# Reading an Interface Residue by Residue: A Minibinder Against a Bacterial FMN Reductase-like Domain

The target is the NADPH-dependent FMN reductase-like domain-containing protein from Bacteria; the sequence shown may be one domain of it.

Target sequence: MRLIMSDRPLNITLRGAETRYFDLSSLRIAPCMGCFRCWTKTPGQCVIRDDATTVYPCIAQSDRVIYVSRLRYGGYDSVMKTMLERAIPIQQAFIRIHKGETHHVQRAVRPKKATIVAYGDTGEEERDLFRRLVARNATNMSFEHYDIIFTTEAMVDDVVNKILEIWEES

Starting binder, a minibinder: QSEEEREFVRELRGGFVVIHNIKILIAMLELMEPQIKSKELREKAKELREQLEKLPSDASNEEMQEVVQRFLRKYFQ

Predicted structure:
Amino acid sequence: MRLIMSDRPLNITLRGAETRYFDLSSLRIAPCMGCFRCWTKTPGQCVIRDDATTVYPCIAQSDRVIYVSRLRYGGYDSVMKTMLERAIPIQQAFIRIHKGETHHVQRAVRPKKATIVAYGDTGEEERDLFRRLVARNATNMSFEHYDIIFTTEAMVDDVVNKILEIWEES
Amino acid sequence: QSEEEREFVRELRGGFVVIHNIKILIAMLELMEPQIKSKELREKAKELREQLEKLPSDASNEEMQEVVQRFLRKYFQ
Repeated sequence: MRLIMSDRPLNITLRGAETRYFDLSSLRIAPCMGCFRCWTKTPGQCVIRDDATTVYPCIAQSDRVIYVSRLRYGGYDSVMKTMLERAIPIQQAFIRIHKGETHHVQRAVRPKKATIVAYGDTGEEERDLFRRLVARNATNMSFEHYDIIFTTEAMVDDVVNKILEIWEES
Repeated sequence: QSEEEREFVRELRGGFVVIHNIKILIAMLELMEPQIKSKELREKAKELREQLEKLPSDASNEEMQEVVQRFLRKYFQ
């Protein structure tokens, strides 16, 4: 599966089989409560039933991802950050619970070739903070390989469409 | 150096250093070129893109950065 996950609407052309696109700004996703029930009471599942329930299985099953986020204070913006904070603990709880189970369960968590499109008018200091953040989180986000593109808000759609064209050439 | 030139050099030295896929780097240059107001700078950016296009599609990050650094030394010392 190929996944595009964005903090805003994108004007893009989807191509190929098994491509999913989420505009997170149009979804109802509550912040993680920090309750750890996805480790204890409902293993691999969050007790909050909202639109994140549809998104995090697609994150787990994808092997090529585009994450589109405005850069805020050297990190993801609140829309993307909220989704990632819900998804990462669930994915890690799922991997731990299913160790030693069938290969079918193990294939539900795929290593990813990721392209992160960080947009906004940002200085080098903030970009350096974001590079370090992505490097620290790469293992937890299952990135086998990643690229970071810094761009302006006006260019986001064109950048994403270029990446999608590259996906179709491979 | 104009402000536009300083921004272009900043992107080459900082922004593009975390792009390891040569196809993505070439695509970013293709998107930047029409936005460059200076004809001279646009022609230099096109030269860089054409030099990168001569590399194989599986070129290493070291090969890519060598082309970029040679270009920077040629025009922006």

Every structure and every outcome below was computed by a structure prediction model, and none has been confirmed by experiment.

## Trial 1: E30K

The swap was E30K, in the binder's second helix, and the modelled interface neither improved nor deteriorated to any meaningful degree. The working design stayed as it was.

In the starting binder, E30 formed a salt bridge with the target's K162, a natural pairing of negative and positive charge. Lysine reversed the binder's charge, and K30 made no lasting contact with the target. The binder was also modelled in a different pose, so this was not a clean test of one lost salt bridge. A plausible reading is that two positive side chains had no cause to stay together, but the level outcome suggests that the E30–K162 pair was not essential to the prediction.

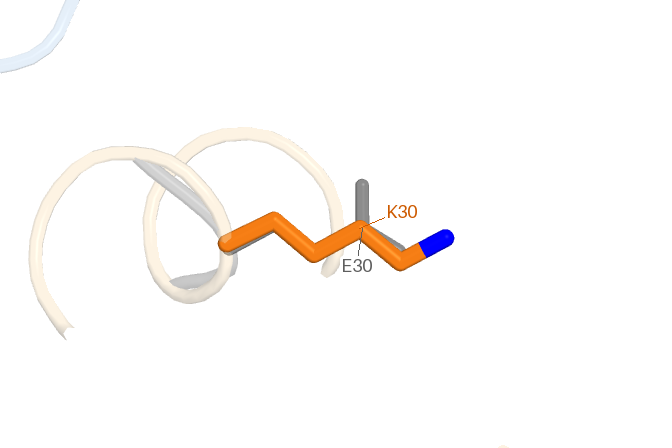
The E30K swap with the old binder laid onto the new pose, the old side chain in gray and the new one in orange; no target residue, which would be blue, lies close enough to be drawn. Throughout, dashed lines are the polar contacts of just the one model drawn; a bond that most other predictions lack is treated as absent in the text.

## Trial 2: R10D

R10D, in the first helix, left the modelled interface about where it was, and the working design did not change.

R10 sat near the target's R127, two positive charges close together, which is normally unfavorable. Aspartate removed that clash and could in principle have attracted R127 instead. In the model, however, D10 made no steady contact with the target. The mild repulsion was gone but no new attraction replaced it, which may be why the swap brought no measurable gain. The neighboring E11 already formed a salt bridge with R127.

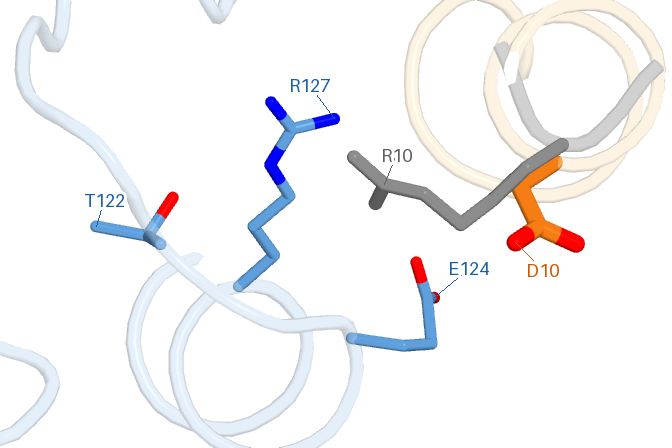
The R10D swap, with target residues T122, E124 and R127.

## Trial 3: L31I

With L31I, in the second helix, the modelled interface deteriorated sharply. The swap was dropped.

L31 was one of the binder's broadest hydrophobic contacts. It lay against the target's M155, D158, V159 and K162, meeting the greasy side chains of M155 and V159 as well as the carbon-rich parts of its more polar neighbors. Isoleucine has the same number of carbons and is just as hydrophobic, but it branches nearer the backbone. With it in place, the model no longer settled on a trustworthy placement of the binder, so there were no reliable new contacts to compare. Since hydrophobicity barely changed, the likelier cause is shape: this spot seems to favor leucine's particular reach.

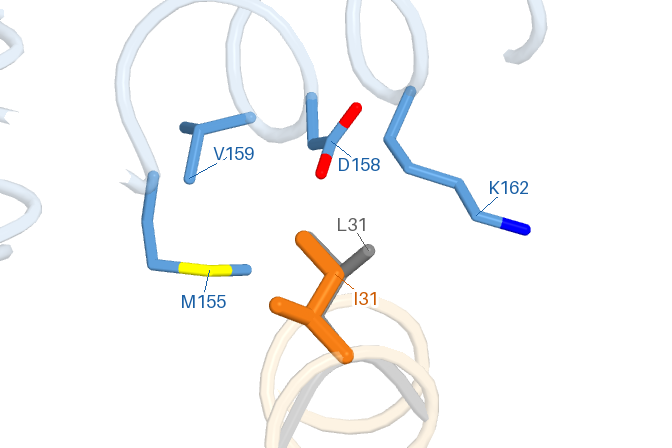
The L31I swap, laid onto the earlier design's pose, with target residues M155, D158, V159 and K162.

## Trial 4: E53K

E53K, in the third helix, improved the modelled interface, and K53 was carried into the working design.

The contacts do not explain this result. Neither E53 nor K53 made a steady contact with the target, so the gain cannot be assigned to a new salt bridge or hydrogen bond. The swap replaced a negative charge with a positive one away from the contact surface. Any effect would have to be indirect, and the model does not show what it was.

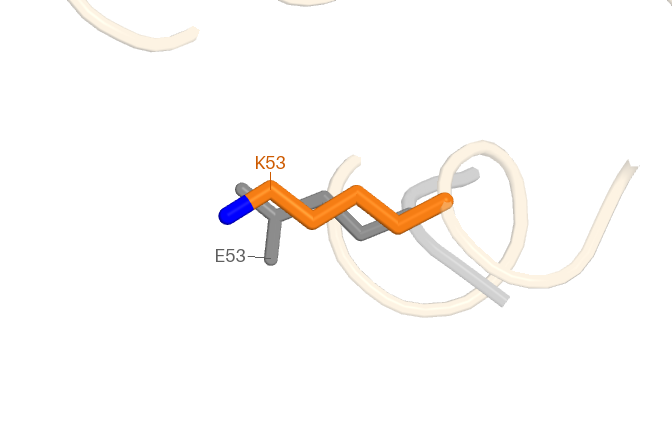
The E53K swap; no target residue lies close enough to be drawn.

## Trial 5: V18S

V18S, in the first helix, improved the modelled interface by a large margin. S18 joined K53 in the working design.

V18 had packed against the target's R131 and I148, while its backbone hydrogen-bonded to the backbone of I148. Serine kept the backbone bond and still packed on I148, but it met R131 differently, through a hydrogen bond instead of hydrophobic packing. Valine can offer a charged arginine only its carbon surface, whereas serine's small hydroxyl can hydrogen-bond with it. That better match in polarity is a reasonable explanation for the gain.

There was a small cost elsewhere: L31 no longer packed on the target's M155, though its other contacts remained. The overall prediction improved greatly despite that loss.

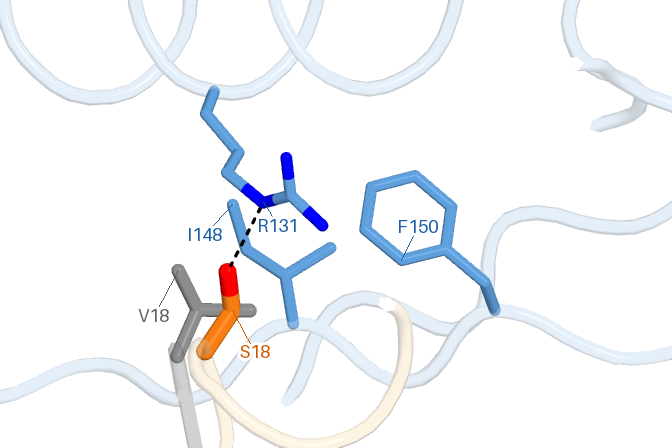
The V18S swap, with target residues R131, I148 and F150.

## Trial 6: I19Y and A27D

Two swaps were made together, I19Y in the loop after the first helix and A27D in the second helix. The modelled interface deteriorated severely, and neither was kept.

In the working design, I19 packed on the target's I149, one hydrophobic side chain against another, and the small A27 rested against K162. In the variant the binder took up a different pose. Y19 now lay against the target's K81, and D27 packed on L129 and formed a salt bridge with R132. These are respectable contacts in themselves, but they belong to another part of the surface.

The likeliest reading is that larger or charged side chains did not fit where I19 and A27 had been. Because the two changed together, the trial cannot say which one did the damage. It does show that gaining a salt bridge is no guarantee of a better interface if the original arrangement is lost.

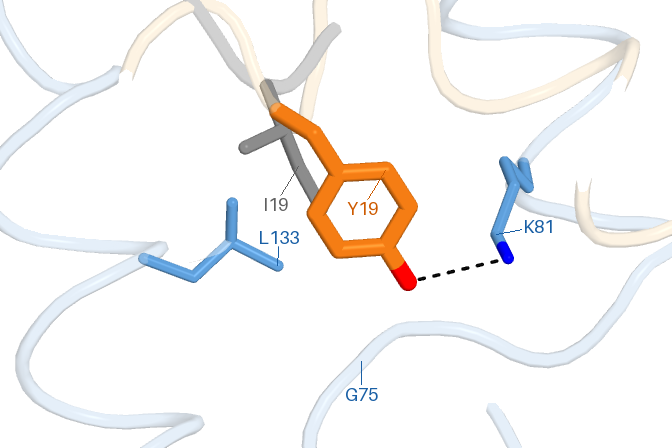
The I19Y swap with the old binder laid onto the new pose, with target residues G75, K81 and L133.

## Trial 7: V68I

V68I, in the fourth helix, made no real difference to the modelled interface. The working design was unchanged.

V68 made no steady contact with the target, and neither did I68. The swap added a single carbon to a hydrophobic side chain, a conservative change in a region remote from the interface. With no contact gained or lost, a flat outcome is unsurprising.

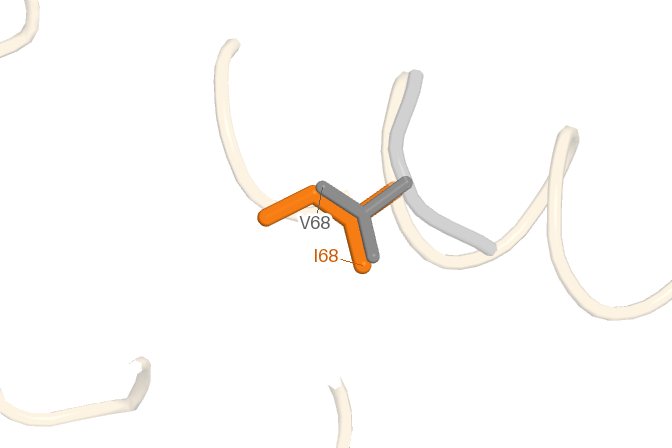
The V68I swap; no target residue lies close enough to be drawn.

## Trial 8: V17R and N21D

This trial paired V17R, in the first helix, with N21D, in the loop between the first two helices. Together they improved the modelled interface, and both entered the working design beside K53 and S18.

V17 had only grazed the target's R131, and R17 made no steady contact at all. The visible change was at position 21. N21 had used its backbone to hydrogen-bond to the target's D147, and D21 kept that bond while adding a salt bridge with K113. There was a drawback, since D21 also brought a negative charge close to that of D147.

The new attraction to K113 may have outweighed the repulsion from D147. Still, the swaps were tested only as a pair, so the gain belongs to both, and the part played by R17 remains unknown.

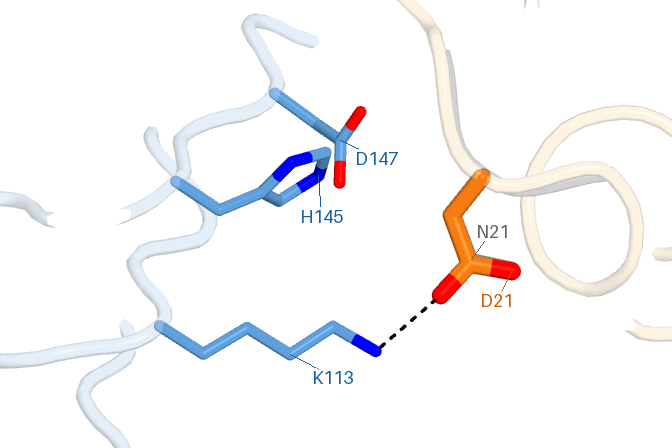
The N21D swap, with target residues K113, H145 and D147.

## Trial 9: E30S

E30S returned to the second-helix position seen in the first trial. The modelled interface held level, and E30 was retained.

E30 again began in a salt bridge with the target's K162. Serine is shorter and uncharged, and S30 made only marginal contact with that lysine. Losing the charge pair without a clear penalty fits the earlier result with lysine: the salt bridge looks compatible with the interface, but not something the prediction depends on.

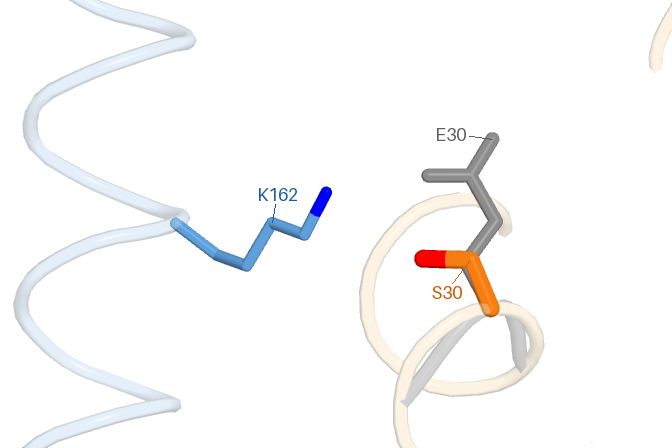
The E30S swap, with target residue K162.

## Trial 10: L25M and M64K

L25M, in the second helix, was tried with M64K, in the fourth. The pair left the modelled interface essentially unchanged, and the working design stood.

None of the side chains involved, old or new, touched the target steadily. One contact did return elsewhere: L31 packed on the target's M155 again, as it had before V18S. That recovery brought no clear benefit, which suggests that this single contact carried little weight by itself.

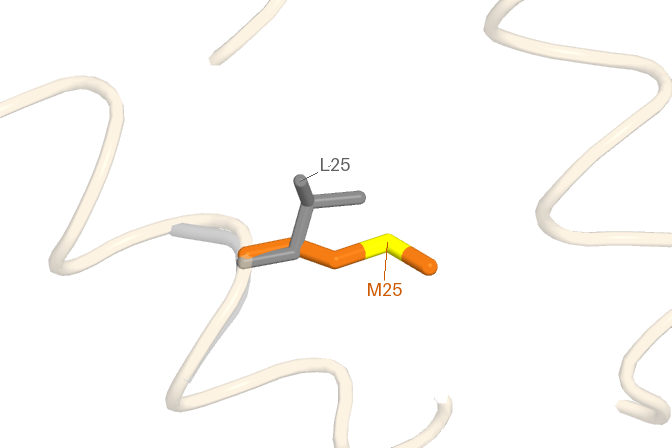
The L25M swap; no target residue lies close enough to be drawn.

## Trial 11: K23N

K23N, near the start of the second helix, caused a large deterioration in the modelled interface. K23 stayed.

K23 played a mixed role. Its positive charge lay near that of the target's K113, which is unfavorable, yet its long side chain also packed on I166. Asparagine removed the like-charge contact but is shorter and has much less carbon surface. N23 lost I166 and only brushed the target's R132, while the whole binder shifted. The lost packing is the likeliest reason, and it appears to have mattered more than relief from the repulsion.

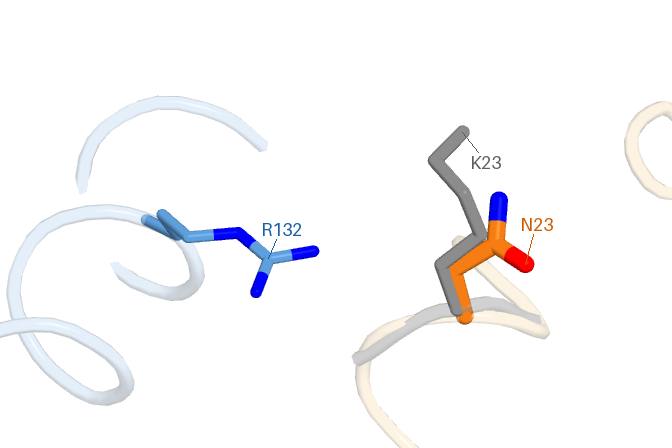
The K23N swap with the old binder laid onto the new pose, with target residue R132.

## Trial 12: D21E

D21E, in the loop, made the modelled interface much worse. The working design kept D21.

Aspartate and glutamate carry the same negative charge, but glutamate is longer by one carbon unit. E21 kept the backbone hydrogen bond to the target's D147 and remained near that residue's like charge, yet the salt bridge with K113 was gone. The pose shifted too. S18 lost both its hydrogen bond to R131 and its backbone bond to I148, and I19 no longer packed on I149.

As the charge was unchanged, the extra length is the probable culprit. The damage reached well beyond one salt bridge, showing how closely this loop and the end of the first helix depend on each other in the model.

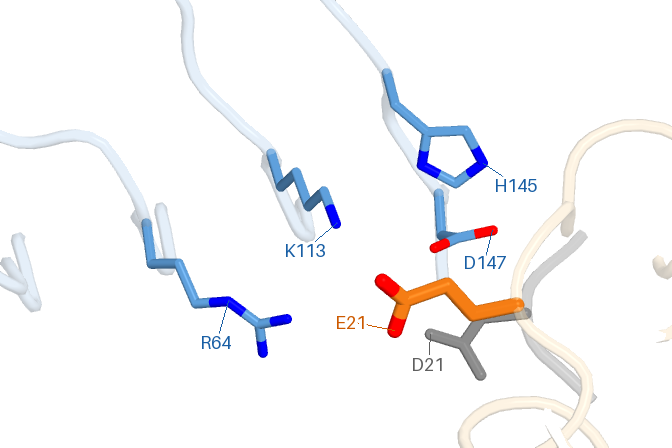
The D21E swap, with target residues R64, K113, H145 and D147.

## Trial 13: E3P and K54A

E3P, in the first helix, and K54A, in the third, were made together. The modelled interface showed no clear change, and neither swap was adopted.

Neither position touched the target steadily before or after. Proline can disturb a helix, but no penalty appeared here. The pair removed one negative and one positive charge, both away from the contact surface, so the contacts offered little reason to expect a shift.

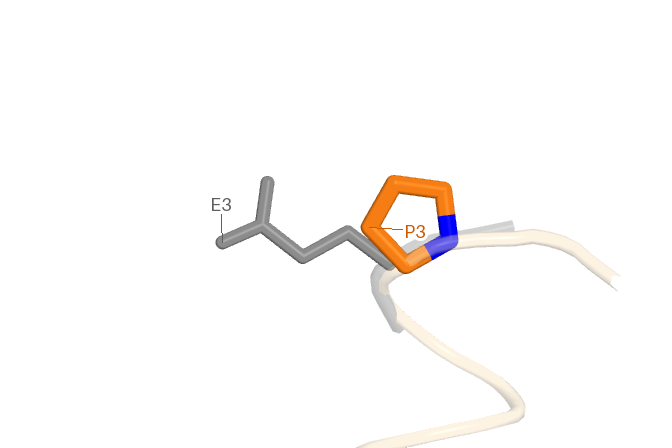
The E3P swap; no target residue lies close enough to be drawn.

## Trial 14: Q51A

Q51A, in the third helix, left the modelled interface much as before. Q51 remained in the working design.

Glutamine's polar side chain gave way to alanine's small methyl group, but neither made a steady contact with the target. With no interaction to lose, the trimmed side chain had no visible effect on the interface.

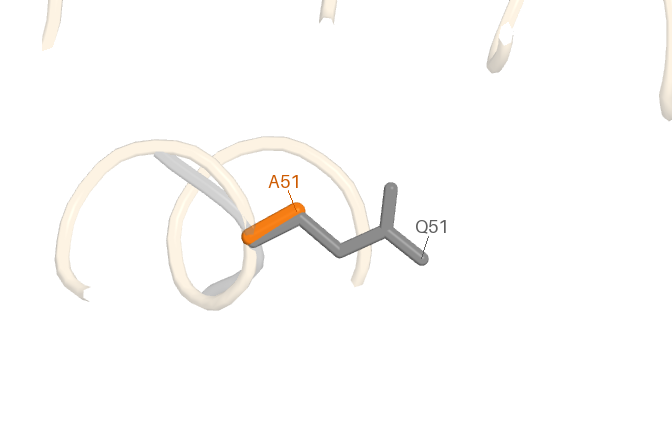
The Q51A swap; no target residue lies close enough to be drawn.

## Trial 15: I22L and Q51A

Q51A was tried again, now with I22L in the second helix. The modelled interface was once more about equal, and the working design was not altered.

I22 and L22 are similar in size and hydrophobicity, and neither contacted the target steadily. This contrasts with L31, where exchanging the same two kinds of residue was very costly. The difference plausibly lies in location: L31 pressed against the target, and I22 did not.

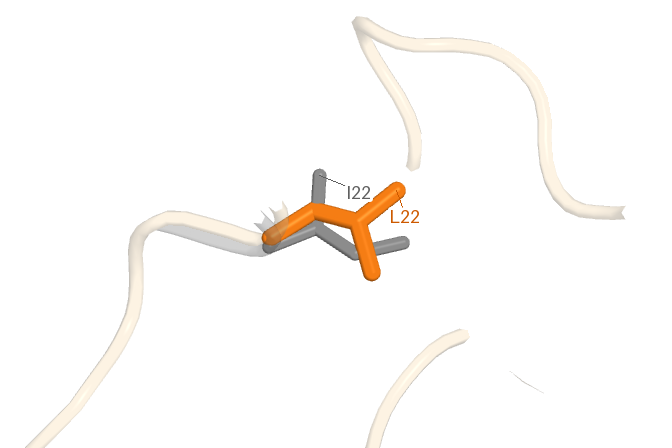
The I22L swap; no target residue lies close enough to be drawn.

## The Best Design

The best design was the one in place after V17R and N21D, carrying V17R, V18S, N21D and E53K. Its modelled interface was far better than that of the starting binder.

Final sequence: QSEEEREFVRELRGGFRSIHDIKILIAMLELMEPQIKSKELREKAKELREQLKKLPSDASNEEMQEVVQRFLRKYFQ

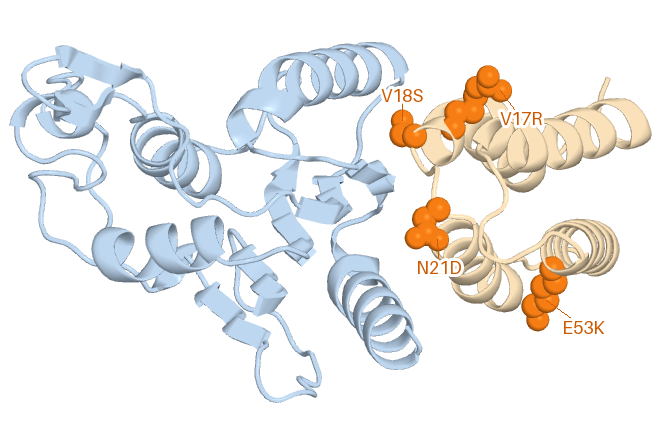
The whole final complex, with the target in pale blue, the binder in pale orange, and the side chains that differ from the start (R17, S18, D21 and K53) as orange spheres.

## What This Target Wants from a Binder

The predictions favor a binder that sets the end of its first helix, the following loop and its second helix against the target's strand residues 147 to 149 and its helix residues 158 to 166.

At position 18, they favor a small polar side chain: serine can hydrogen-bond with R131 while still packing on I148. At position 21, aspartate suits the nearby K113, and glutamate's extra length was poorly tolerated. The original gain from aspartate came alongside V17R, so its exact share is uncertain.

The second helix needs well-fitted carbon surface. Leucine is favored at position 31, against D158, V159 and K162, and even isoleucine was a poor substitute. Position 23 favors a long side chain such as lysine, which can lie along I166; short asparagine failed there. Isoleucine at 19 and alanine at 27 are the safer choices, although their replacements were tested only together.

Other positions leave more freedom. The salt bridge from E30 to K162 looks optional, and reversing the charge at position 10 changed little. Most swaps away from the surface were neutral, but E53K helped for reasons the contacts do not reveal, so distant positions should not be dismissed.

The main things to avoid are shortening side chains that pack on the target, changing the shape of a well-seated one, and accepting a new charge pair at the expense of the binder's overall placement.